A loop tryptophan sits amid the site on MmcQ, a protein from Gammaproteobacteria, where all three CDR loops of a 121-residue nanobody meet it. Every structure and outcome here is a computed prediction, with no binding measured.

Target: MNTEQFFENIARQYGVSPDYPWKNTNACVFRHPNRKWFCVHMTVKNHQLGRAGDAEVDVVNVKARPETIGSLRSINGVLPAYHMNKEHWVSIVLQEIDTEILWQLVSDSHLLTA

Starting binder: ELQLVESGGGLVQAGGSLTVSCAASGSISSLLYMGWSRQAPGKERELVAEINSNGNTYYADTVKGRFTISRDNAKNTLYLQMNSLKPEDTAMYYCAARKSMGGNGGGYQYWGQGTQVTVSG

In silico complex, binder last:
């Protein structure tokens, strides 16, 4: 899934627009009405994720149940969380993840952060 | 570690105005969010206003049009101007901030001890 499709679908499914609290980056957050974060989007280089090369990829961070983190990381496109607590969050590479799995993980994060 | 200290609470008549302040122990210009939450006895804490690093604001429906959040980066101070106060606004008012992406949750990372606002009449 590309970033434009992700933003369009998250707006449609959750009725939210991205919020940009960082001054010098296009990283953004998607929030509940109570302002808790349930998803964070950023563009990063592969080497920042512990991967080879300088190619940019789009990552979404979502909250997951701690007991499922290990098994989630075995899914193609799911990595240890970038910048967030790795015991409670995972990073998802938008270009690599299966679309149905992506939306399931976003939905789970939305429920866990309510 | 960032510390937040509220002040300016007190007793005020219904229909009156009050400003509460939150002094931060460090720079607030790079904080992602700062906000005011309130808790009345026997009720859950509720977010009433929030401001992000870019100056964008949020208000709960119960206070919209009556309350104004603002900040002074030079003084490292967050404000809540409360106008047209009602007895229902009686609560402990807490300053809160989010500094970074880190931590376990999606909410605020730092909280003050609170300042009491009591609206009579």
């Amino acid at each position: 899934m590309n970033t434009e499709q992700f933003f369009e679908n998250i707006a449609r499914q959750y009725g939210v627009s991205p919020d940009y609290p960082w001054k010098n980056t296009n990283a953004c957050v998607f929030r509940h009405p109570n302002r808790k974060w349930f998803c964070v989007h950023m563009t990063v280089k592969n080497h920042q994720l512990g991967r080879a090369g300088d190619a940019e990829v789009d990552v979404v961070n979502v909250k997951a149940r701690p007991e499922t983190i290990g098994s989630l990381r075995s899914i193609n496109g799911v990595l240890p969380a970038y910048h967030m607590n790795k015991e409670h969050w995972v990073s998802i590479v938008l270009q690599e993840i299966d679309t149905e799995i992506l939306w399931q993980l976003v939905s789970d994060s939305h429920l866990l952060t309510a | 570690e960032l510390q937040l200290v509220e002040s300016g609470g007190g007793l005020v008549q219904a229909g009156g105005s009050l400003t509460v302040s939150c002094a931060a122990s460090g720079s607030i210009s790079s904080l992602l969010y700062m906000g005011w939450s309130r808790q009345a006895p026997g009720k859950e804490r509720e977010l009433v206003a929030e401001i992000n690093s870019n100056g964008n604001t949020y208000y709960a429906d119960t206070v919209k049009g009556r309350f104004t959040i603002s900040r002074d980066n030079a003084k490292n101070t967050l404000y809540l101007q409360m106008n047209s106060l009602k007895p229902e606004d009686t609560a402990m008012y807490y300053c809160a901030a989010r500094k970074s992406m880190g931590g376990n949750g999606g909410g605020y990372q730092y909280w003050g001890q609170g300042t009491q606002v009591t609206v009579s009449g």

Numbering is sequential along each chain, not an antibody scheme. That tryptophan, target Trp37, initially touches binder Leu32, Tyr33, Arg98 and Met101. Binder Glu50 forms salt bridges with target Arg31 and Arg35. Each round makes swaps in the baseline, the best binder so far.

## Round 1

Problem: What follows from swapping Tyr33 to Asp in CDR1?

Solution: The swap is predicted to be deleterious. Tyrosine hydrogen-bonds to target Asp19 and Arg31 and lies against Pro21 and Trp37. Aspartate trades all this for contact with target Trp22, and binder Glu50 loses its bridge to Arg31. The ring's broad coverage probably matters.

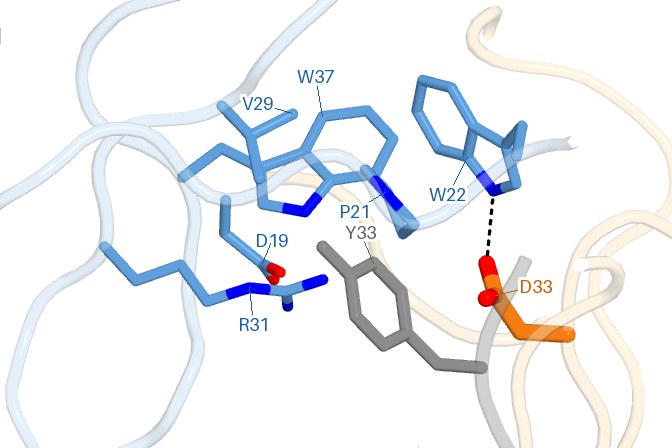
Tyr33 to Asp, with the old side chain gray, the new orange, and target residues including Asp19, Trp22 and Arg31 blue. The close-ups each come from a single predicted structure, whose polar contacts are dashed; the text goes by what most predictions agree on, which may be fewer bonds.

## Round 2

Problem: How does Ser53 to Gly in CDR2 fare with Gly105 to Ala and Tyr108 to Phe in CDR3?

Solution: The trio is superior by the score and becomes the baseline. Position 53 gives up a hydrogen bond to target Pro21's backbone, while binder Asn52 and Asn54 gain bonds to that loop's backbone. Ala105 adds a methyl group against target Trp37 and Trp89, and position 108 has no lasting contact either way. No single swap can be credited.

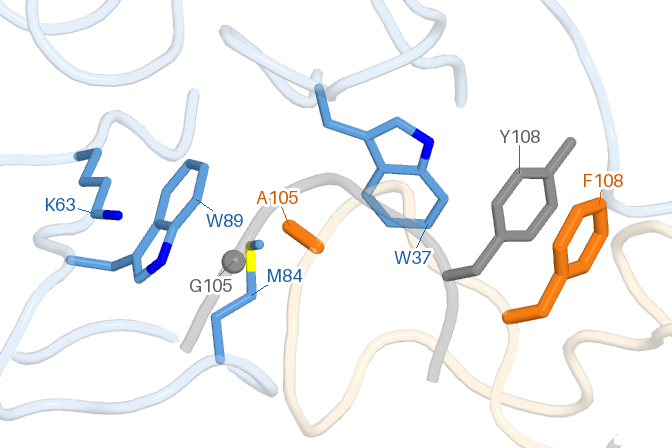
Gly105 to Ala and Tyr108 to Phe, with target Trp37 and Trp89.

## Round 3

Problem: What do Ser100 to Arg, Gly103 to Val and Asn104 to Asp do in CDR3?

Solution: They are predicted to be neutral and are not kept. None of these positions consistently touches the target in the baseline. Val103 gains contacts with target Asn85 and Trp89, without evident net benefit.

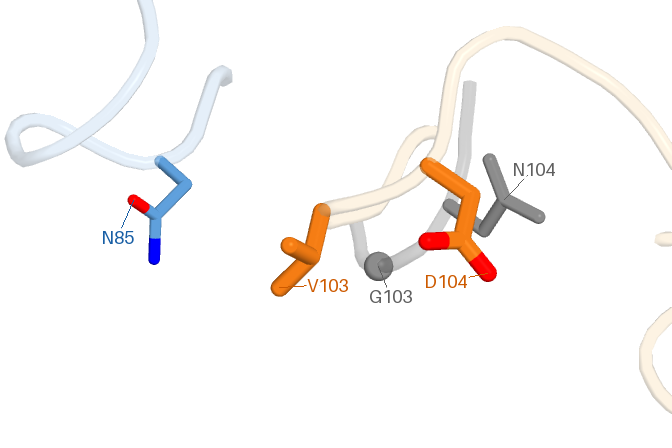
Gly103 to Val and Asn104 to Asp, with target Asn85.

## Round 4

Problem: What if Gly103 to Val and Asn104 to Asp accompany Tyr58 to Lys in CDR2?

Solution: The result is far inferior by the score, with no reliable placement on the target. Since the CDR3 swaps appear in a neutral round, suspicion falls on losing Tyr58, which rests against target Arg35.

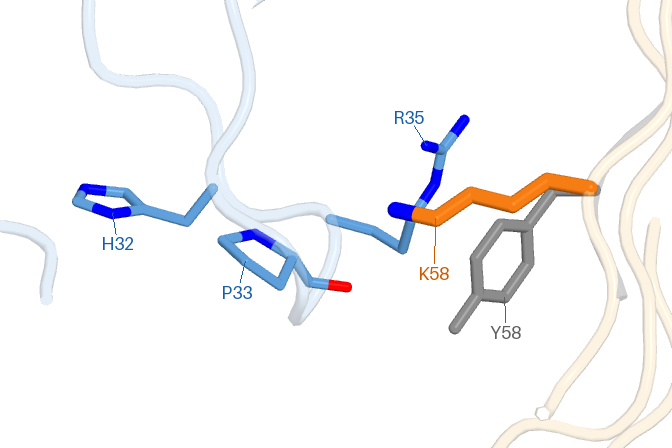
Tyr58 to Lys, overlaid on the baseline pose, with target Pro33 and Arg35.

## Round 5

Problem: What does Arg98 to Glu, a charge reversal in CDR3, do?

Solution: It is predicted to be deleterious. Arginine lies against target Trp37, which glutamate only grazes, and binder Ser29 loses its backbone hydrogen bond to target Lys23. In this background, the lost packing apparently goes uncompensated.

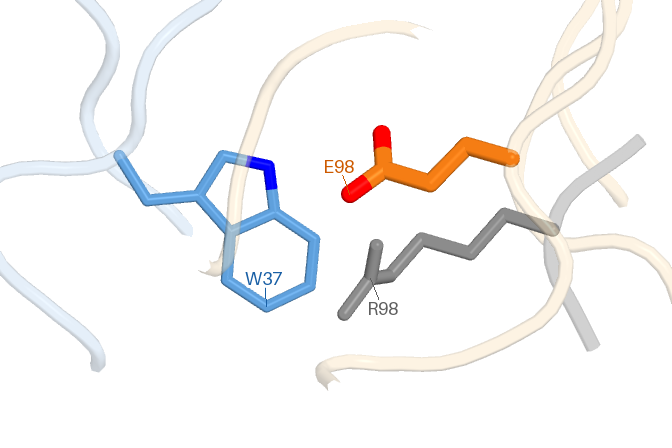
Arg98 to Glu beside target Trp37.

## Round 6

Problem: How does Gly107 to Thr in CDR3 compare?

Solution: It is inferior by the score. Neither residue holds a target contact. Binder Asn52 loses its bond to target Tyr20's backbone, but the contacts offer no direct explanation.

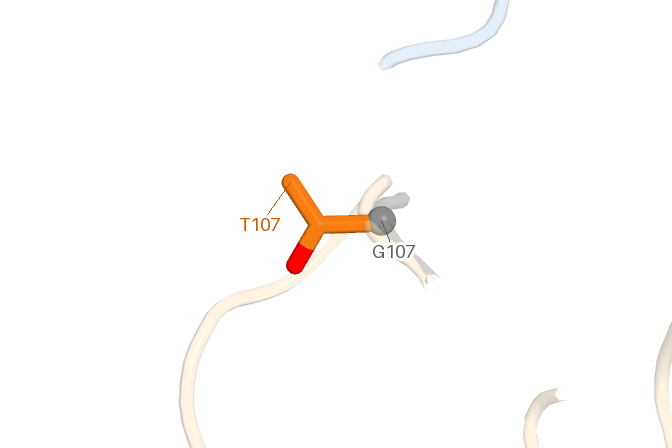
Gly107 to Thr, with no target residue near enough to draw.

## Round 7

Problem: What comes of Leu32 to Ile, Tyr58 to Arg and Ala105 to Ser, one per CDR?

Solution: The set is predicted to be strongly deleterious, leaving the complex uncertain. In the baseline, Leu32 covers target Pro21 and Trp22, Tyr58 meets target Arg35, and Ala105 touches target Trp37 and Trp89. Altered shape, charge or polarity could each be responsible.

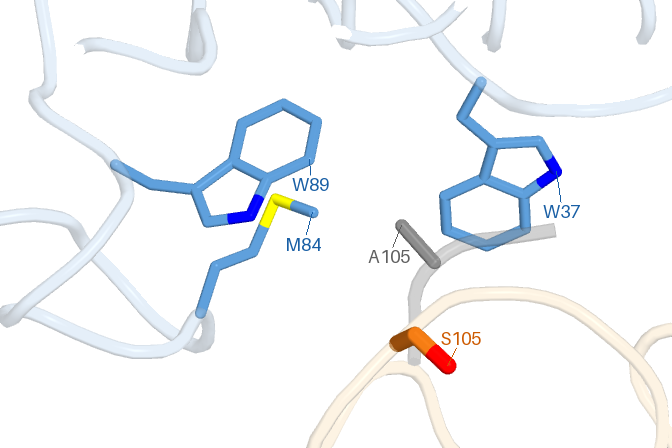
Ala105 to Ser, overlaid on the baseline pose, with target Trp37 and Trp89.

## Round 8

Problem: How does Tyr33 to Gln fare with Glu50 to Trp and Asn54 to Val in CDR2?

Solution: It is far inferior by the score, and no dependable pose emerges. The swaps remove Tyr33's ring, the acid pairing with target Arg31 and Arg35, and the amide bonding to the target backbone at Tyr20 and Trp22. Their shares cannot be separated.

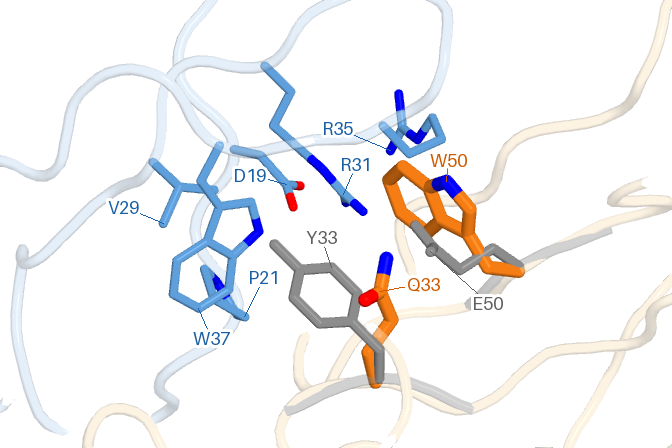
Tyr33 to Gln and Glu50 to Trp, overlaid on the baseline pose, with target Asp19, Arg31 and Arg35.

## Round 9

Problem: What is the effect of Met101 to Pro in CDR3?

Solution: The predicted effect is strongly deleterious. Flexible methionine reaches target Trp22, Trp37, Met42, His83 and Met84, whereas compact proline misses Met42 and His83. This baseline may depend on that longer reach.

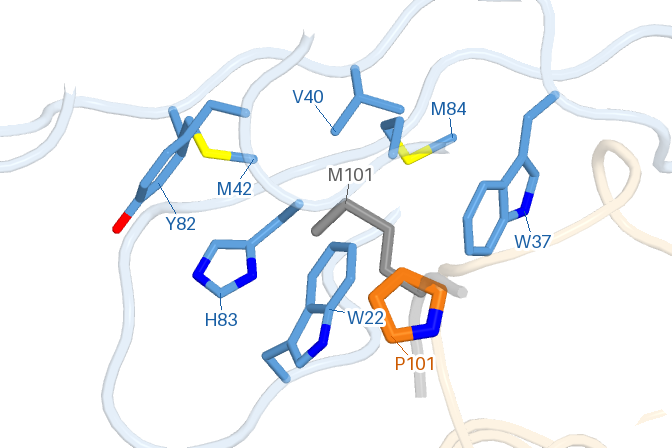
Met101 to Pro among target Trp22, Trp37, Met42, His83 and Met84.

## Round 10

Problem: What about Leu31 to Pro and Tyr33 to Gln in CDR1, plus Met101 to Ile?

Solution: By the score this is far inferior, and its placement is unreliable. Leu31 only brushes target Pro21, whereas binder Tyr33 and Met101 pack extensively. Replacing those two is a plausible cause, though proline could also distort CDR1.

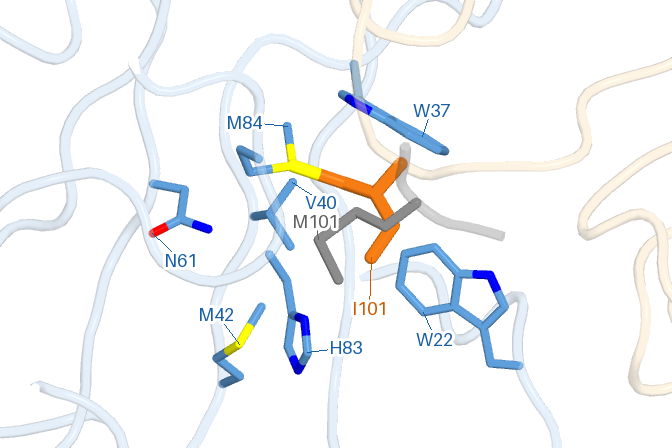
Met101 to Ile with target Trp22, Trp37 and Met84.

## Round 11

Problem: How do Tyr33 to Arg, Gly53 to Ala and Tyr58 to Phe perform?

Solution: Together they are predicted to be strongly deleterious, with no trustworthy pose. Arg33 would put positive charge near target Arg31, a possible cause. The added methyl at 53 and missing hydroxyl at 58 cannot be judged individually.

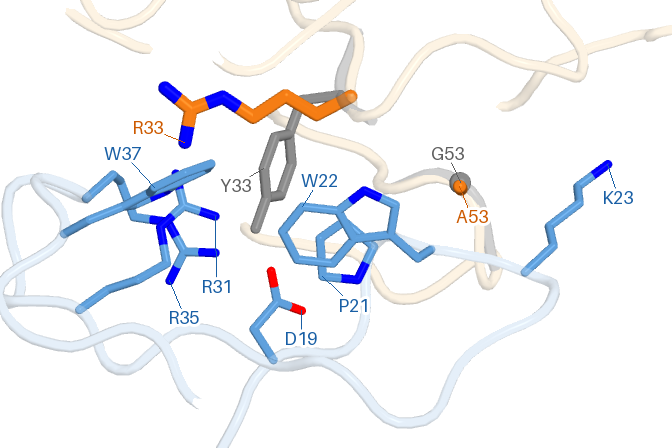
Tyr33 to Arg and Gly53 to Ala, overlaid on the baseline pose, with target Asp19, Pro21 and Arg31.

## Round 12

Problem: What follows from Asn52 to Trp, Gly53 to Arg and Met101 to Val?

Solution: The variant is far inferior by the score and cannot be placed confidently. Tryptophan removes the amide bonding to target Asp19 and Tyr20, arginine adds like charge near target Lys23, and valine shortens a hydrophobic contact. Any could contribute.

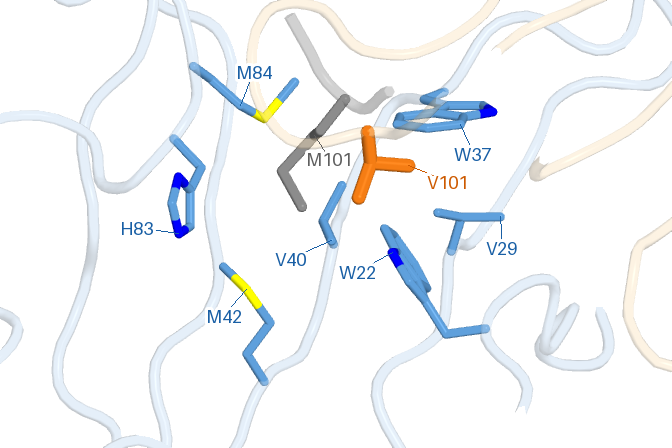
Met101 to Val, overlaid on the baseline pose, with target Trp22, Trp37 and Met42.

## Round 13

Problem: What does Tyr58 to Lys do alone?

Solution: It is predicted to be strongly deleterious, leaving no convincing pose, and so could account for round 4. An aromatic ring can lie against target Arg35, whereas lysine probably repels it unless something offsets the charge.

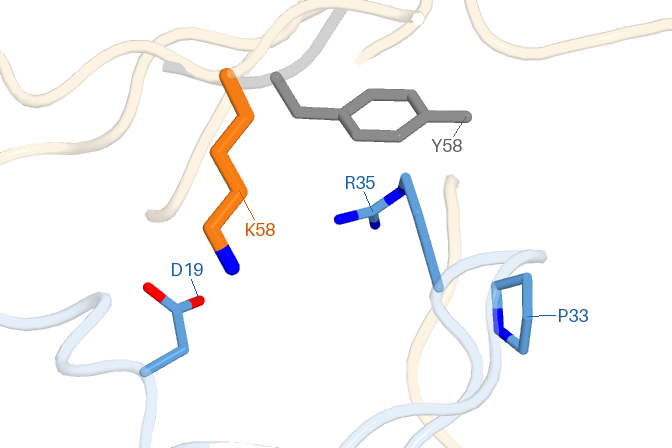
Tyr58 to Lys with target Asp19, Pro33 and Arg35.

## Round 14

Problem: How does Thr57 to Leu in CDR2 fare?

Solution: It is predicted to be neutral, and the baseline stands. Neither side chain steadily engages the target, which may explain the tolerance.

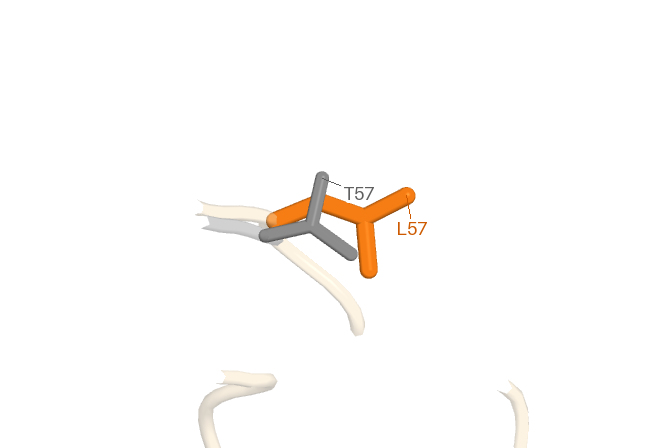
Thr57 to Leu, with no target residue near enough to draw.

## Round 15

Problem: What happens when Tyr58 to Lys, Arg98 to Glu and Gly107 to Thr are combined?

Solution: The combination is predicted to be beneficial and becomes the baseline, although each swap alone is inferior. Glu98 now forms a salt bridge with target Arg35, which also gains packing from binder Glu50 and a hydrogen bond from binder Gly106's backbone. Lys58 sits near the like charge of target Arg31, and Thr107 skims target Arg35 and Lys36.

The new network around Arg35 plausibly outweighs that repulsion and other costs, including binder Tyr33's lost hydrogen bond to Arg31. Effects of single swaps need not add up.

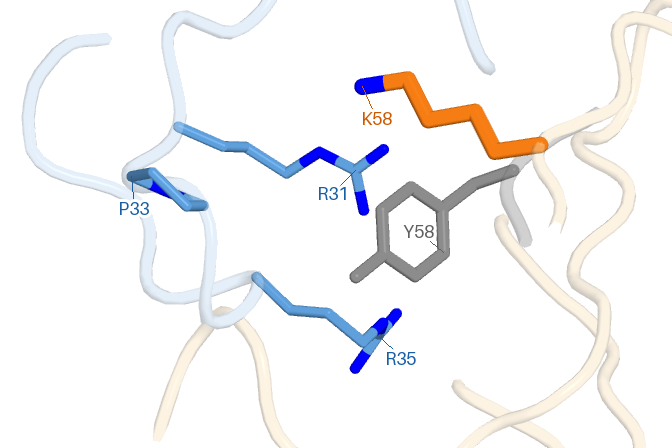
Tyr58 to Lys with target Arg31, Pro33 and Arg35.

## Round 16

Problem: What do Leu31 to Asp, Leu32 to Arg and Thr107 to Asn bring?

Solution: They are far inferior by the score, with the pose unresolved. Binder positions 31 and 107 make only glancing contact, but Leu32 nestles against target Pro21, Trp22 and Trp37. Putting charge on that nonpolar patch is a likely, though unisolated, cause.

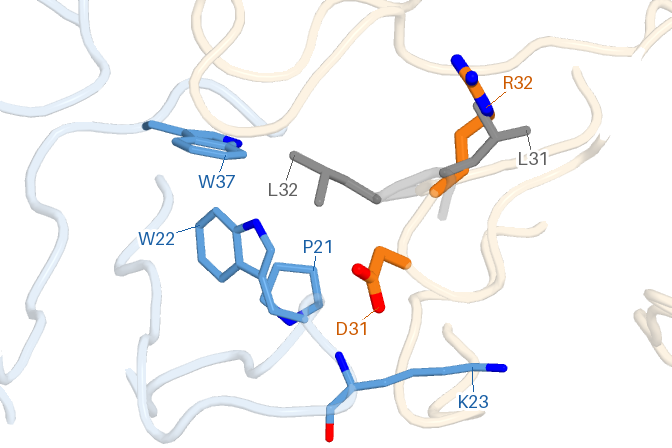
Leu32 to Arg and Leu31 to Asp, overlaid on the baseline pose, with target Pro21, Trp22 and Trp37.

## Round 17

Problem: How does Met101 to Pro fare on the present baseline?

Solution: It is superior by the score and is kept. Proline retains target Trp37 and Met84 while giving up Trp22 and His83. Methionine here already lacks its contact with target Met42, and a stiffer CDR3 may suit the rearranged interface, but the contacts alone do not explain the reversal from round 9.

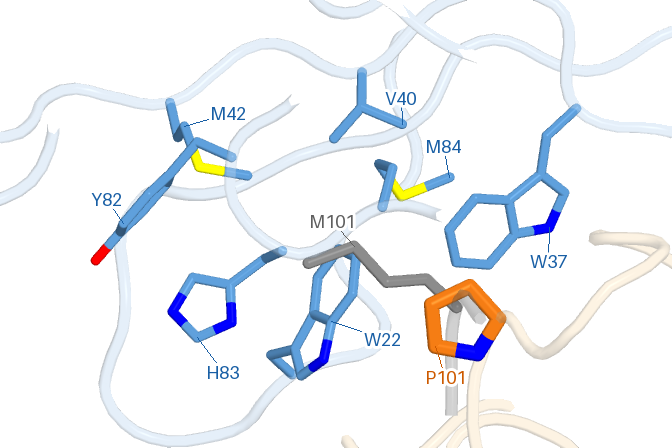
Met101 to Pro with target Trp22, Trp37, His83 and Met84.

## What the target wants

The best design, from round 17, is far superior to the start by the score. It carries Ser53 to Gly, Tyr58 to Lys, Arg98 to Glu, Met101 to Pro, Gly105 to Ala, Gly107 to Thr and Tyr108 to Phe.

Final binder: ELQLVESGGGLVQAGGSLTVSCAASGSISSLLYMGWSRQAPGKERELVAEINGNGNTKYADTVKGRFTISRDNAKNTLYLQMNSLKPEDTAMYYCAAEKSPGGNAGTFQYWGQGTQVTVSG

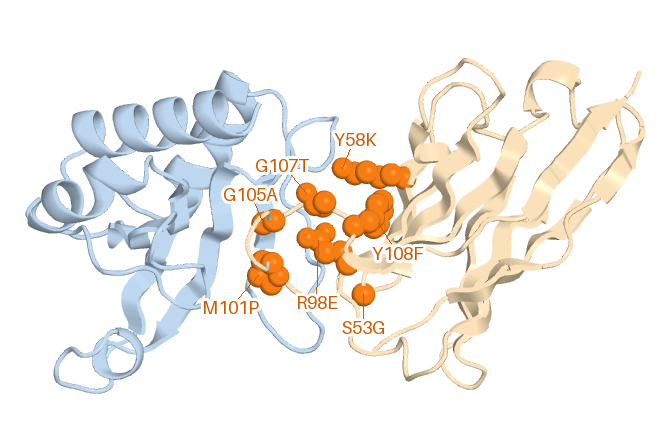
The final complex, with the target pale blue, the binder pale orange and side chains that differ from the start as orange spheres.

The predictions favor nonpolar Leu32 and aromatic Tyr33 over target Pro21 and Trp37, with compact Pro101 and Ala105 also against that tryptophan. They favor amides at binder positions 52 and 54, hydrogen-bonding to the target loop from Asp19 to Trp22. Acids at binder positions 50 and 98 pair with target Arg35, and Glu50 also with Arg31, while binder Leu47 and Phe108 pack against Arg35.

They disfavor designs that put charged or small polar residues at binder positions 32 and 33, or that discard the CDR2 acid and amides, though most of that evidence comes from combined swaps. Binder Lys58, Glu98 and Thr107 are favored together but not singly, and Pro101 only once they are in place.